# Mutations at a nanobody interface with a glycosyl transferase family 28 protein

A site that places exposed hydrocarbon beside polar backbone demands two kinds of chemistry from one binder: nonpolar side chains must be covered closely, and polar groups that lose water need new partners. The target, a glycosyl transferase family 28 C-terminal domain-containing protein from the Terrabacteria group, posed this problem for a 122-residue nanobody.

Target sequence: MILVLLGTQNNSFHRLLEEVEKNIKNKTIQEEVIVQAGYTKFESKNMKIIDLMSKEELAEYQDKASLIITHGGVGSIISSIEKGKKVIAVPRKHEYGEHVNNHQIQIIKDFTDKGYIIGIENVEDLHDAIIKSKTFEPIKYQPNNSKMLKIIENFIENI

Starting nanobody sequence: QVQLQESGGGLVQAGGSLRLSCAVSGSSLSLLIVDWYRQAPGKQRELVASLFFGVVPRYADSVKGRFTITRDNAKNTVYLQMNSLKPEDTAVYYCHALEFDDYTNLPKGEYWGQGTQVTVSS

The two are predicted to dock like this:
């Protein structure tokens, strides 16, 4: 199954779910889709929309997922990587009212550049990212890894 | 609301080992910087070790090679394994957490545990 993580913040990320829906309808996605929607309101017959998940439910869905599509939250990205999952990350953007700023763009770029995830900046690129994910070999998380260290150092320096 | 519960302190002879636990509720370790601080009587509180988002450990120079910070995600718990203990390691050890917002990627809360006593006899 594919897990979609939007986080639990008040600002809607409706734009991402619209793009996921398009990829279900065009058969790019043929697996079950489960969504952690938070406060994003979206109705679909093609996805299971869950507003809030317990920490235990989220971990169970992450364990079962063949692919995780997520917003650019540091916690959502790291928890998925440490489970060895394939991750597509899409930033929430200020210009669409999805975020008070554009801080998600930088963390997605850093994880992408180090080979941990497939980062895309535009939701329209989701189709190509899903296809790429089928052959993507992410860098495995290891404790004390220098790549992870550098990402976290840059993250802390820029807050 | 994040809550931190320390345990595992006690009395040990020099050269011995202890493992401290910090059980975390109210947030995921992937959203936290979890620190261990210590404070000896009459001394300032000092940083001992940190675990950034459950994935990157850091240590004070005074404990490098002797102390190891680890985690158990299933129990949402951070551990401080303390080996080759010295009398100068005697202190109250505090768990500390800085919580991040997964949406803003910025800090949103700071929390302290109650502390656990470690006493190293010569």

All structures were computational predictions, and all outcomes were computed from their interfaces rather than measured. Residues were numbered sequentially along each chain, without an antibody numbering scheme.

In the starting model, the binder's CDR2 lay against hydrophobic helices, CDR1 sat near target Gly75 and Ser79, and CDR3 reached the glycine-rich segment from target His71 to Ser76. Every mutation was made in the binder, on the best design so far.

## 1. Val56 to Leu and Asn105 to Val

The variant with Val56 to Leu and Asn105 to Val was expected to bind far more weakly than the starting design. Val56 in CDR2 had rested on target Met148, Leu149 and Ile152, while Asn105 in CDR3 had hydrogen-bonded to the backbone of target Gly72 and Val74. A valine side chain cannot form such bonds, but the variant could not be placed reliably and the cause remained open. Neither mutation was kept.

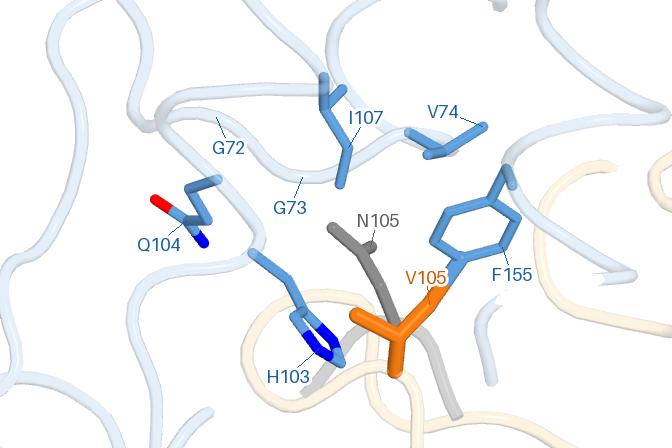
Asn105 to Val is shown near target Gly72, Val74 and Phe155, with the old side chain gray, the new one orange and target residues blue. Only one of the repeated predictions is pictured each time, with dashes for its possible hydrogen bonds; the description keeps to bonds found in a majority of the models.

## 2. Ser28 to Asn and Phe53 to Ile

Ser28 to Asn with Phe53 to Ile was flagged for a large predicted affinity loss and discarded. Ser28 in CDR1 had only grazed target Lys55, whereas Phe53 in CDR2 had nestled among target Val74, Ile78, Ile152, Phe155 and Ile156. The smaller, branched isoleucine may have failed to span these two helices, although no dependable complex emerged to confirm it.

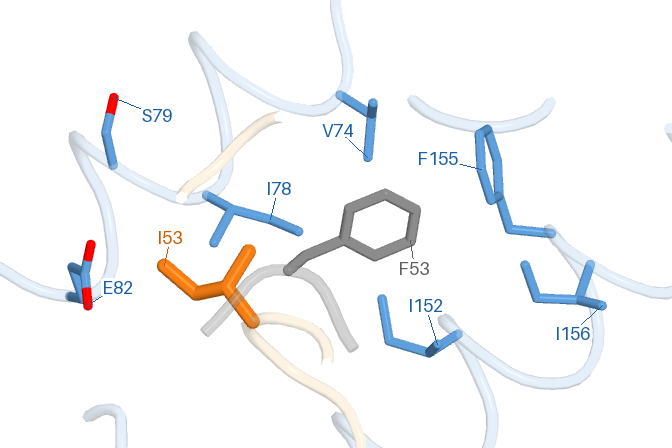
Phe53 to Ile is shown among target Val74, Ile78, Ile152 and Phe155, with the variant laid onto the earlier pose.

## 3. Val56 to Phe and Phe100 to Tyr

Val56 to Phe with Phe100 to Tyr amounted to a severe downgrade in predicted binding and was dropped. The first put a bulky ring where valine had fitted against target Met148, Leu149 and Ile152. The second added a hydroxyl to a CDR3 ring that had touched target Phe155 and Ile159. Crowding or burial of a polar group could have been responsible, but the binding geometry was uncertain.

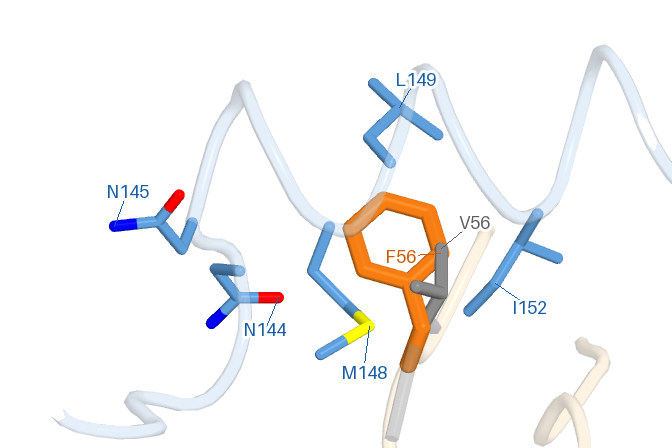
Val56 to Phe is shown beside target Met148, Leu149 and Ile152.

## 4. Ser30 to Tyr and Asn105 to Phe

According to the model, Ser30 to Tyr with Asn105 to Phe likely diminished binding greatly. Ser30 in CDR1 had touched target Ser79. Phenylalanine at 105 was both larger than asparagine and unable to reproduce its side-chain hydrogen bonding. Without a trustworthy structure the two effects could not be separated, and the starting design stood.

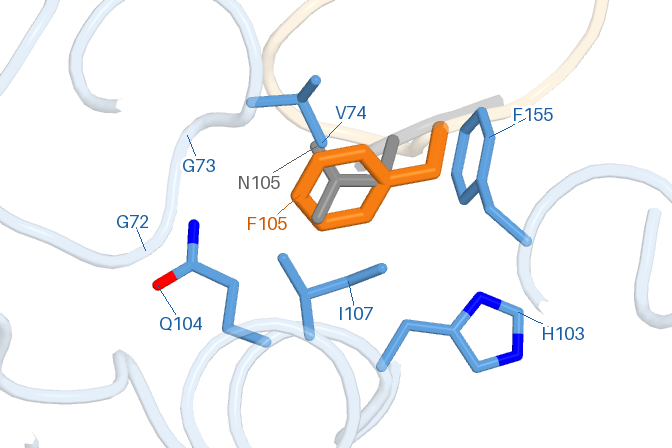
Asn105 to Phe is shown near target Gly72, Val74, Ile107 and Phe155.

## 5. Phe52 to Tyr

The Phe52 to Tyr substitution was roughly neutral for predicted affinity. Either ring at this CDR2 position lay against target Ile152 and Ile156, suggesting that the hydroxyl was accommodated without finding a useful partner. Phe52 was retained.

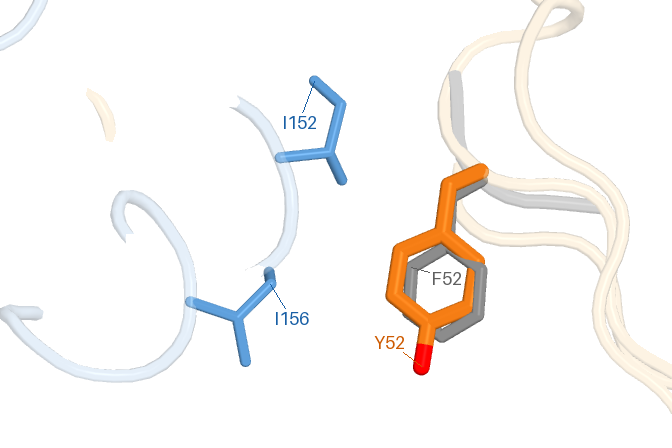
Phe52 to Tyr is shown beside target Ile152 and Ile156.

## 6. Ser30 to Tyr

The Ser30 to Tyr variant was expected to bind more strongly than the starting design and became the best design so far. Serine had reached only target Ser79, while tyrosine also covered target Ile78 and Glu82 and hydrogen-bonded to the glutamate. This apparently outweighed losses elsewhere, including the bond from binder Asn73 to that same glutamate. The result also implicated Asn105 to Phe in the outcome of round 4.

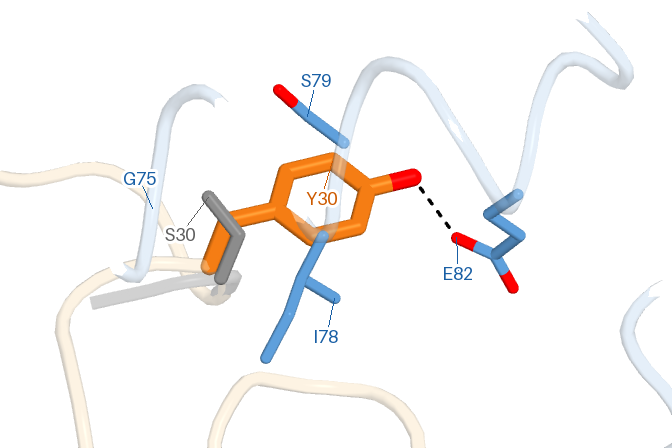
Ser30 to Tyr is shown with target Ile78, Ser79 and Glu82.

## 7. Tyr30 to Arg

Tyr30 to Arg drew a flag for a large loss of computed affinity, so tyrosine stayed. Although arginine could in principle have paired with target Glu82, it contacted only Ser79 on that helix, and binder Leu31 lost its contact with target Gly75. A flexible, charged chain seemed a poor substitute for a ring that provided packing and positioned a hydroxyl.

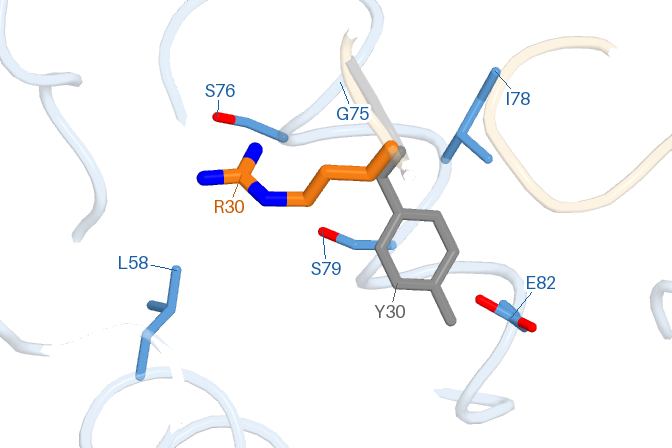
Tyr30 to Arg is shown with target Gly75, Ile78, Ser79 and Glu82.

## 8. Asp101 to Tyr and Leu106 to Phe

Asp101 to Tyr with Leu106 to Phe represented a steep downgrade in modelled binding and was rejected. Asp101 had merely brushed target Gln9, and Leu106 had leaned on target His103 and Ile159. The added aromatic bulk may have disturbed the fit of CDR3, but the model gave no reliable placement from which to judge either mutation.

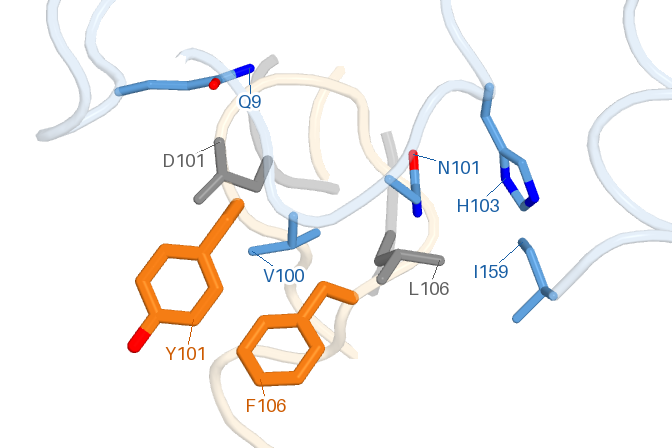
Leu106 to Phe and Asp101 to Tyr are shown near target Gln9, His103 and Ile159.

## 9. Ser28 to Thr and Tyr103 to Thr

By the model's account, Ser28 to Thr with Tyr103 to Thr likely enhanced binding, and both were carried forward. Thr28 made no persistent target contact. In CDR3, Thr103 gave up the tyrosine's contacts with target Asn11 and Glu98 but still touched target Gln9, Arg92 and His99, and its backbone still bonded to target His99 and Gln104. Binder Val55 gained contact with target Glu82. The ring thus appeared dispensable, though the contacts did not clearly explain the gain or assign it to one mutation.

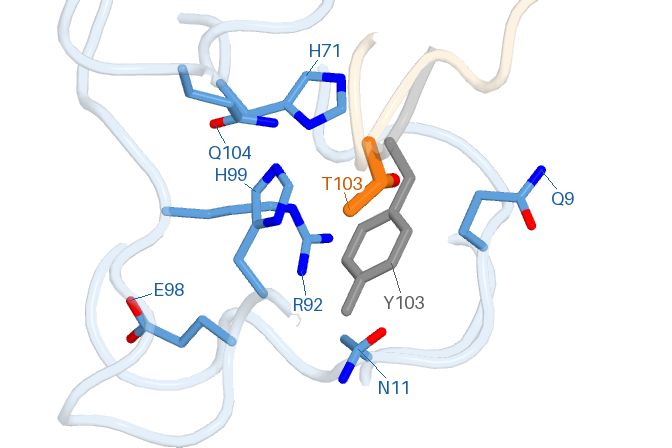
Tyr103 to Thr is shown with target Gln9, Asn11, Arg92, His99 and Gln104.

## 10. Tyr30 to Phe and Thr103 to Ile

The Tyr30 to Phe and Thr103 to Ile substitutions sharply reduced predicted affinity and were not adopted. Phe30 kept the tyrosine's packing but lost the hydrogen bond to target Glu82, while Ile103 reproduced the threonine's contacts. The missing bond was a plausible cause, although placing a nonpolar side chain among target Gln9, Arg92 and His99 may also have been costly.

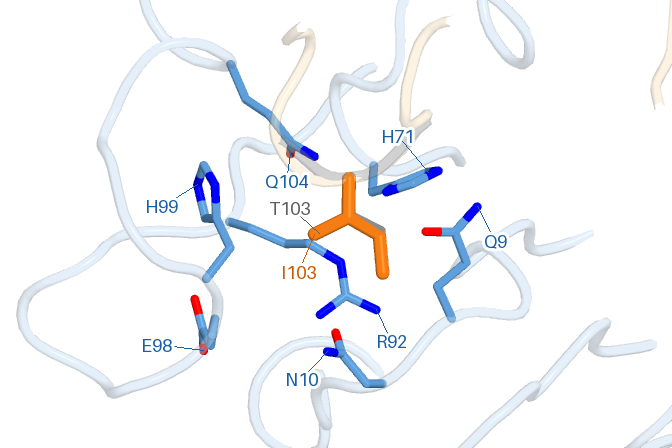
Thr103 to Ile is shown among target Gln9, Arg92 and His99.

## 11. Thr103 to Tyr and Asn105 to Asp

The variant with Thr103 to Tyr and Asn105 to Asp was predicted to bind much more weakly than the best design so far and was set aside. Tyr103 regained its bond to target Asn11 but lost those contacts that threonine had made with target Arg92 and Gln104. Asp105 still bonded to the target backbone at Val74 but no longer at Gly72, and binder Asp102 lost its bond to target His71. Aspartate lacks asparagine's donor group and added a negative charge to the same loop as Asp102, which may have unsettled this network, but its effect was not isolated.

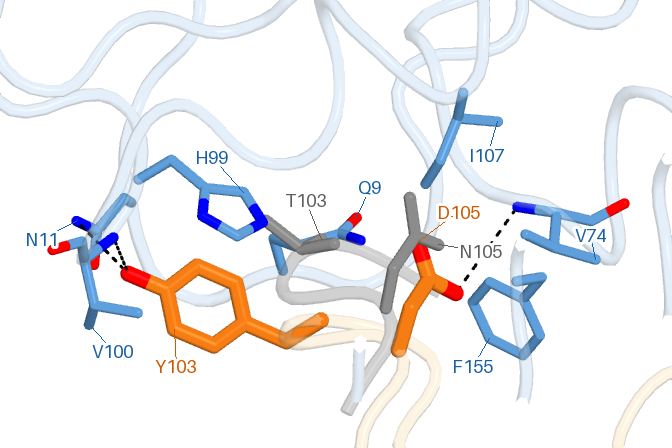
Thr103 to Tyr and Asn105 to Asp are shown with target Asn11, Val74, His99 and Phe155.

## 12. Leu31 to Phe and Thr104 to Gly

Leu31 to Phe with Thr104 to Gly was flagged for a major drop in predicted affinity, and neither was kept. Leu31 in CDR1 had sat against target Gly75, and Thr104 in CDR3 against target His99. The ring might have been too large or the glycine too flexible, but the complex was too uncertain to tell.

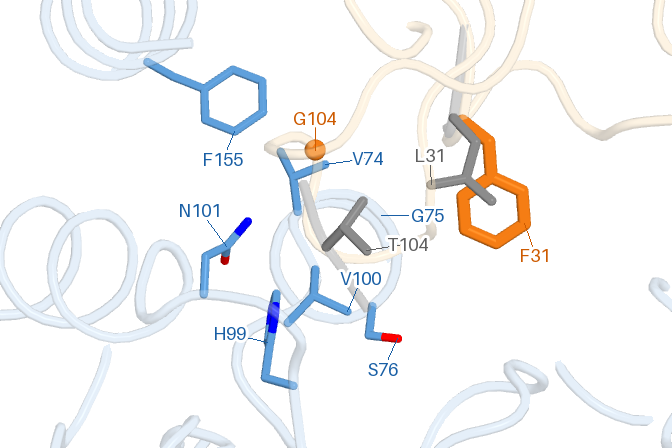
Thr104 to Gly and Leu31 to Phe are shown near target Gly75 and His99, with the variant laid onto the earlier pose.

## 13. Phe52 to Met and Asp102 to Thr

Phe52 to Met with Asp102 to Thr was a large downgrade in computed binding and was discarded. Met52 touched target Ile152 but no longer Ile156. Asp102 in CDR3 had hydrogen-bonded to target His71 and Ser76 and to the backbone of target Val74, Gly75 and Ser76, whereas Thr102 only skimmed target Thr8 and Gln9. The exposed amides at the start of a helix suit a carboxylate, so losing this anchor seemed the likelier cause, though it was not tested alone.

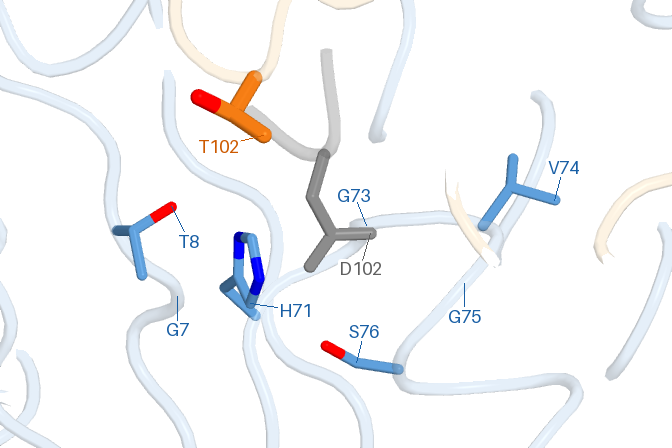
Asp102 to Thr is shown with target His71, Val74, Gly75 and Ser76.

## 14. Glu99 to Leu

The model indicated that Glu99 to Leu likely had little effect on binding. Neither side chain at this CDR3 position engaged the target steadily, and the contact shifts elsewhere apparently made little net difference. Glu99 remained.

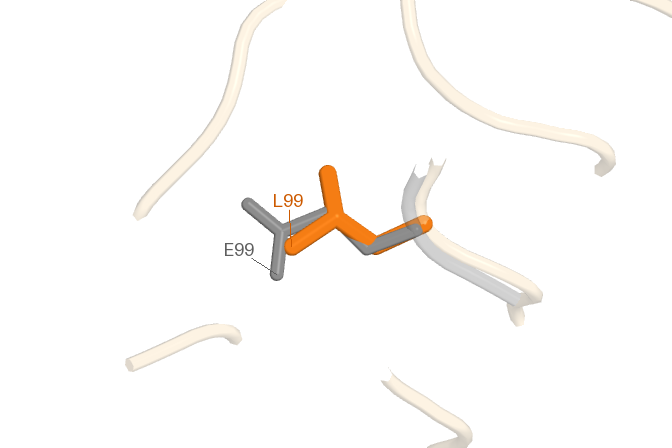
Glu99 to Leu is shown with no target residue close enough to be drawn.

## 15. Phe53 to Trp

The Phe53 to Trp substitution greatly reduced predicted affinity, so phenylalanine was retained. Tryptophan preserved the contacts with target Val74, Ile78, Ile152 and Phe155 and added target Ile151, so contacts alone did not explain the loss. The larger indole may have fitted between the helices only with strain.

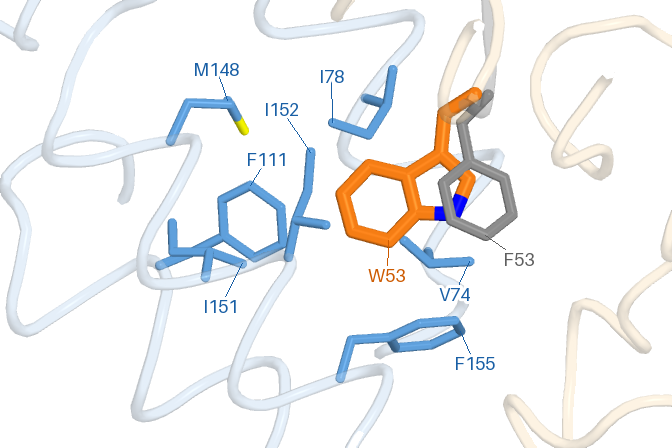
Phe53 to Trp is shown among target Val74, Ile78, Ile151, Ile152 and Phe155.

## 16. Phe52 to Leu and Gly54 to Asn

The variant with Phe52 to Leu and Gly54 to Asn was expected to bind more strongly than the best design so far and replaced it. Leu52 kept target Ile152 and released Ile156, while position 54 had no stable target contact before or after. The backbone of binder Thr104 gained a hydrogen bond to target Asn101, while bonds to target Lys55 and His99 disappeared. A change in CDR2 conformation was conceivable, but the contacts offered no clear explanation and neither mutation could be credited alone.

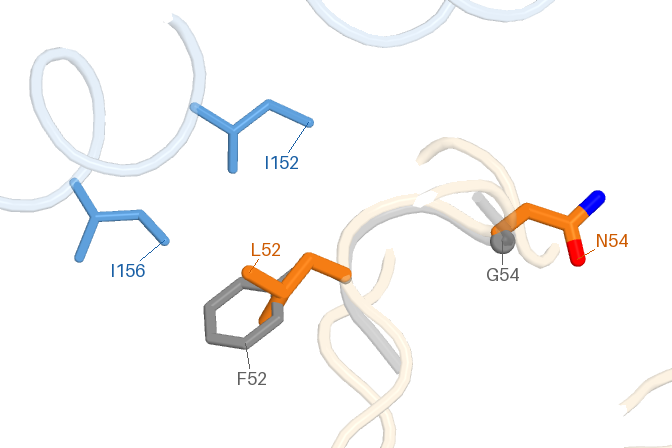
Phe52 to Leu and Gly54 to Asn are shown with target Ile152 and Ile156.

## 17. Leu31 to Gly and Thr103 to Asp

Leu31 to Gly with Thr103 to Asp was flagged for a predicted affinity loss and was not carried forward. Gly31 no longer reached target Gly75. Asp103 made backbone hydrogen bonds to target His99 and Gln104 and still touched target Gln9, but stopped packing against target Arg92 and His99. Reduced packing at either position could have contributed.

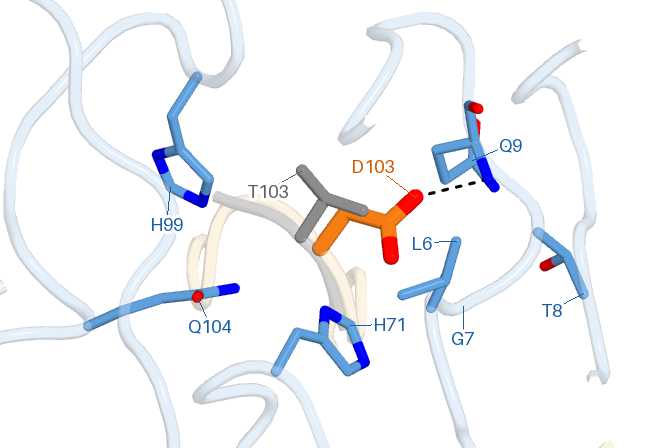
Thr103 to Asp is shown near target Gln9, His99 and Gln104.

## The final design and what the predictions favored

The best design overall came from round 16 and carried Ser28 to Thr, Ser30 to Tyr, Phe52 to Leu, Gly54 to Asn and Tyr103 to Thr. Its interface was modelled with confidence, and its predicted binding was far better than that of the starting design.

Final nanobody sequence: QVQLQESGGGLVQAGGSLRLSCAVSGSTLYLLIVDWYRQAPGKQRELVASLLFNVVPRYADSVKGRFTITRDNAKNTVYLQMNSLKPEDTAVYYCHALEFDDTTNLPKGEYWGQGTQVTVSS

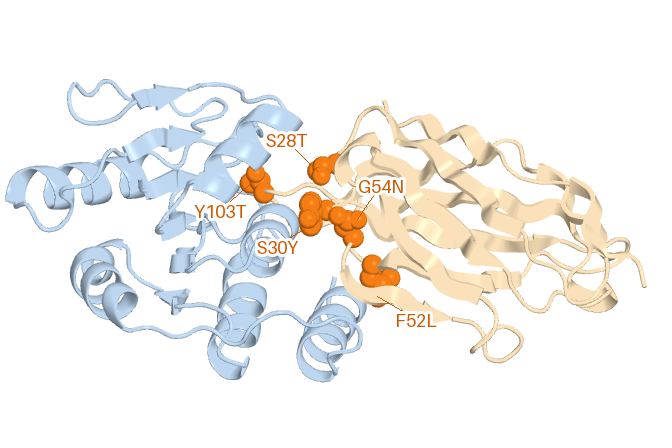
The final complex is shown with the target pale blue, the binder pale orange and side chains that differ from the start as orange spheres.

On the hydrophobic helices, the predictions favored nonpolar side chains of matched size. Binder Phe53 bridged target Val74, Ile78, Ile152 and Phe155, supported by binder Val55, Val56, Phe100 and Leu106. Position 52 was more permissive, accepting tyrosine or, alongside Asn54, leucine. At the acidic border, the clearest preference was for binder Tyr30, which combined packing with a hydrogen bond to target Glu82. Binder Arg58 and Arg71 formed salt bridges with target Glu153 and Glu82, respectively, but were never varied.

At the glycine-rich segment, the predictions favored keeping the binder's Asp102 carboxylate and Asn105 amide against the target backbone, with Leu31 over target Gly75. Nearby, a small polar threonine sufficed at binder position 103. They argued directly against tryptophan at 53 and arginine at 30. With the caution due to paired mutations, they also argued against shrinking Phe53, enlarging Val56 or Leu106, removing the Tyr30 hydroxyl, and replacing Leu31, Asp102 or Asn105.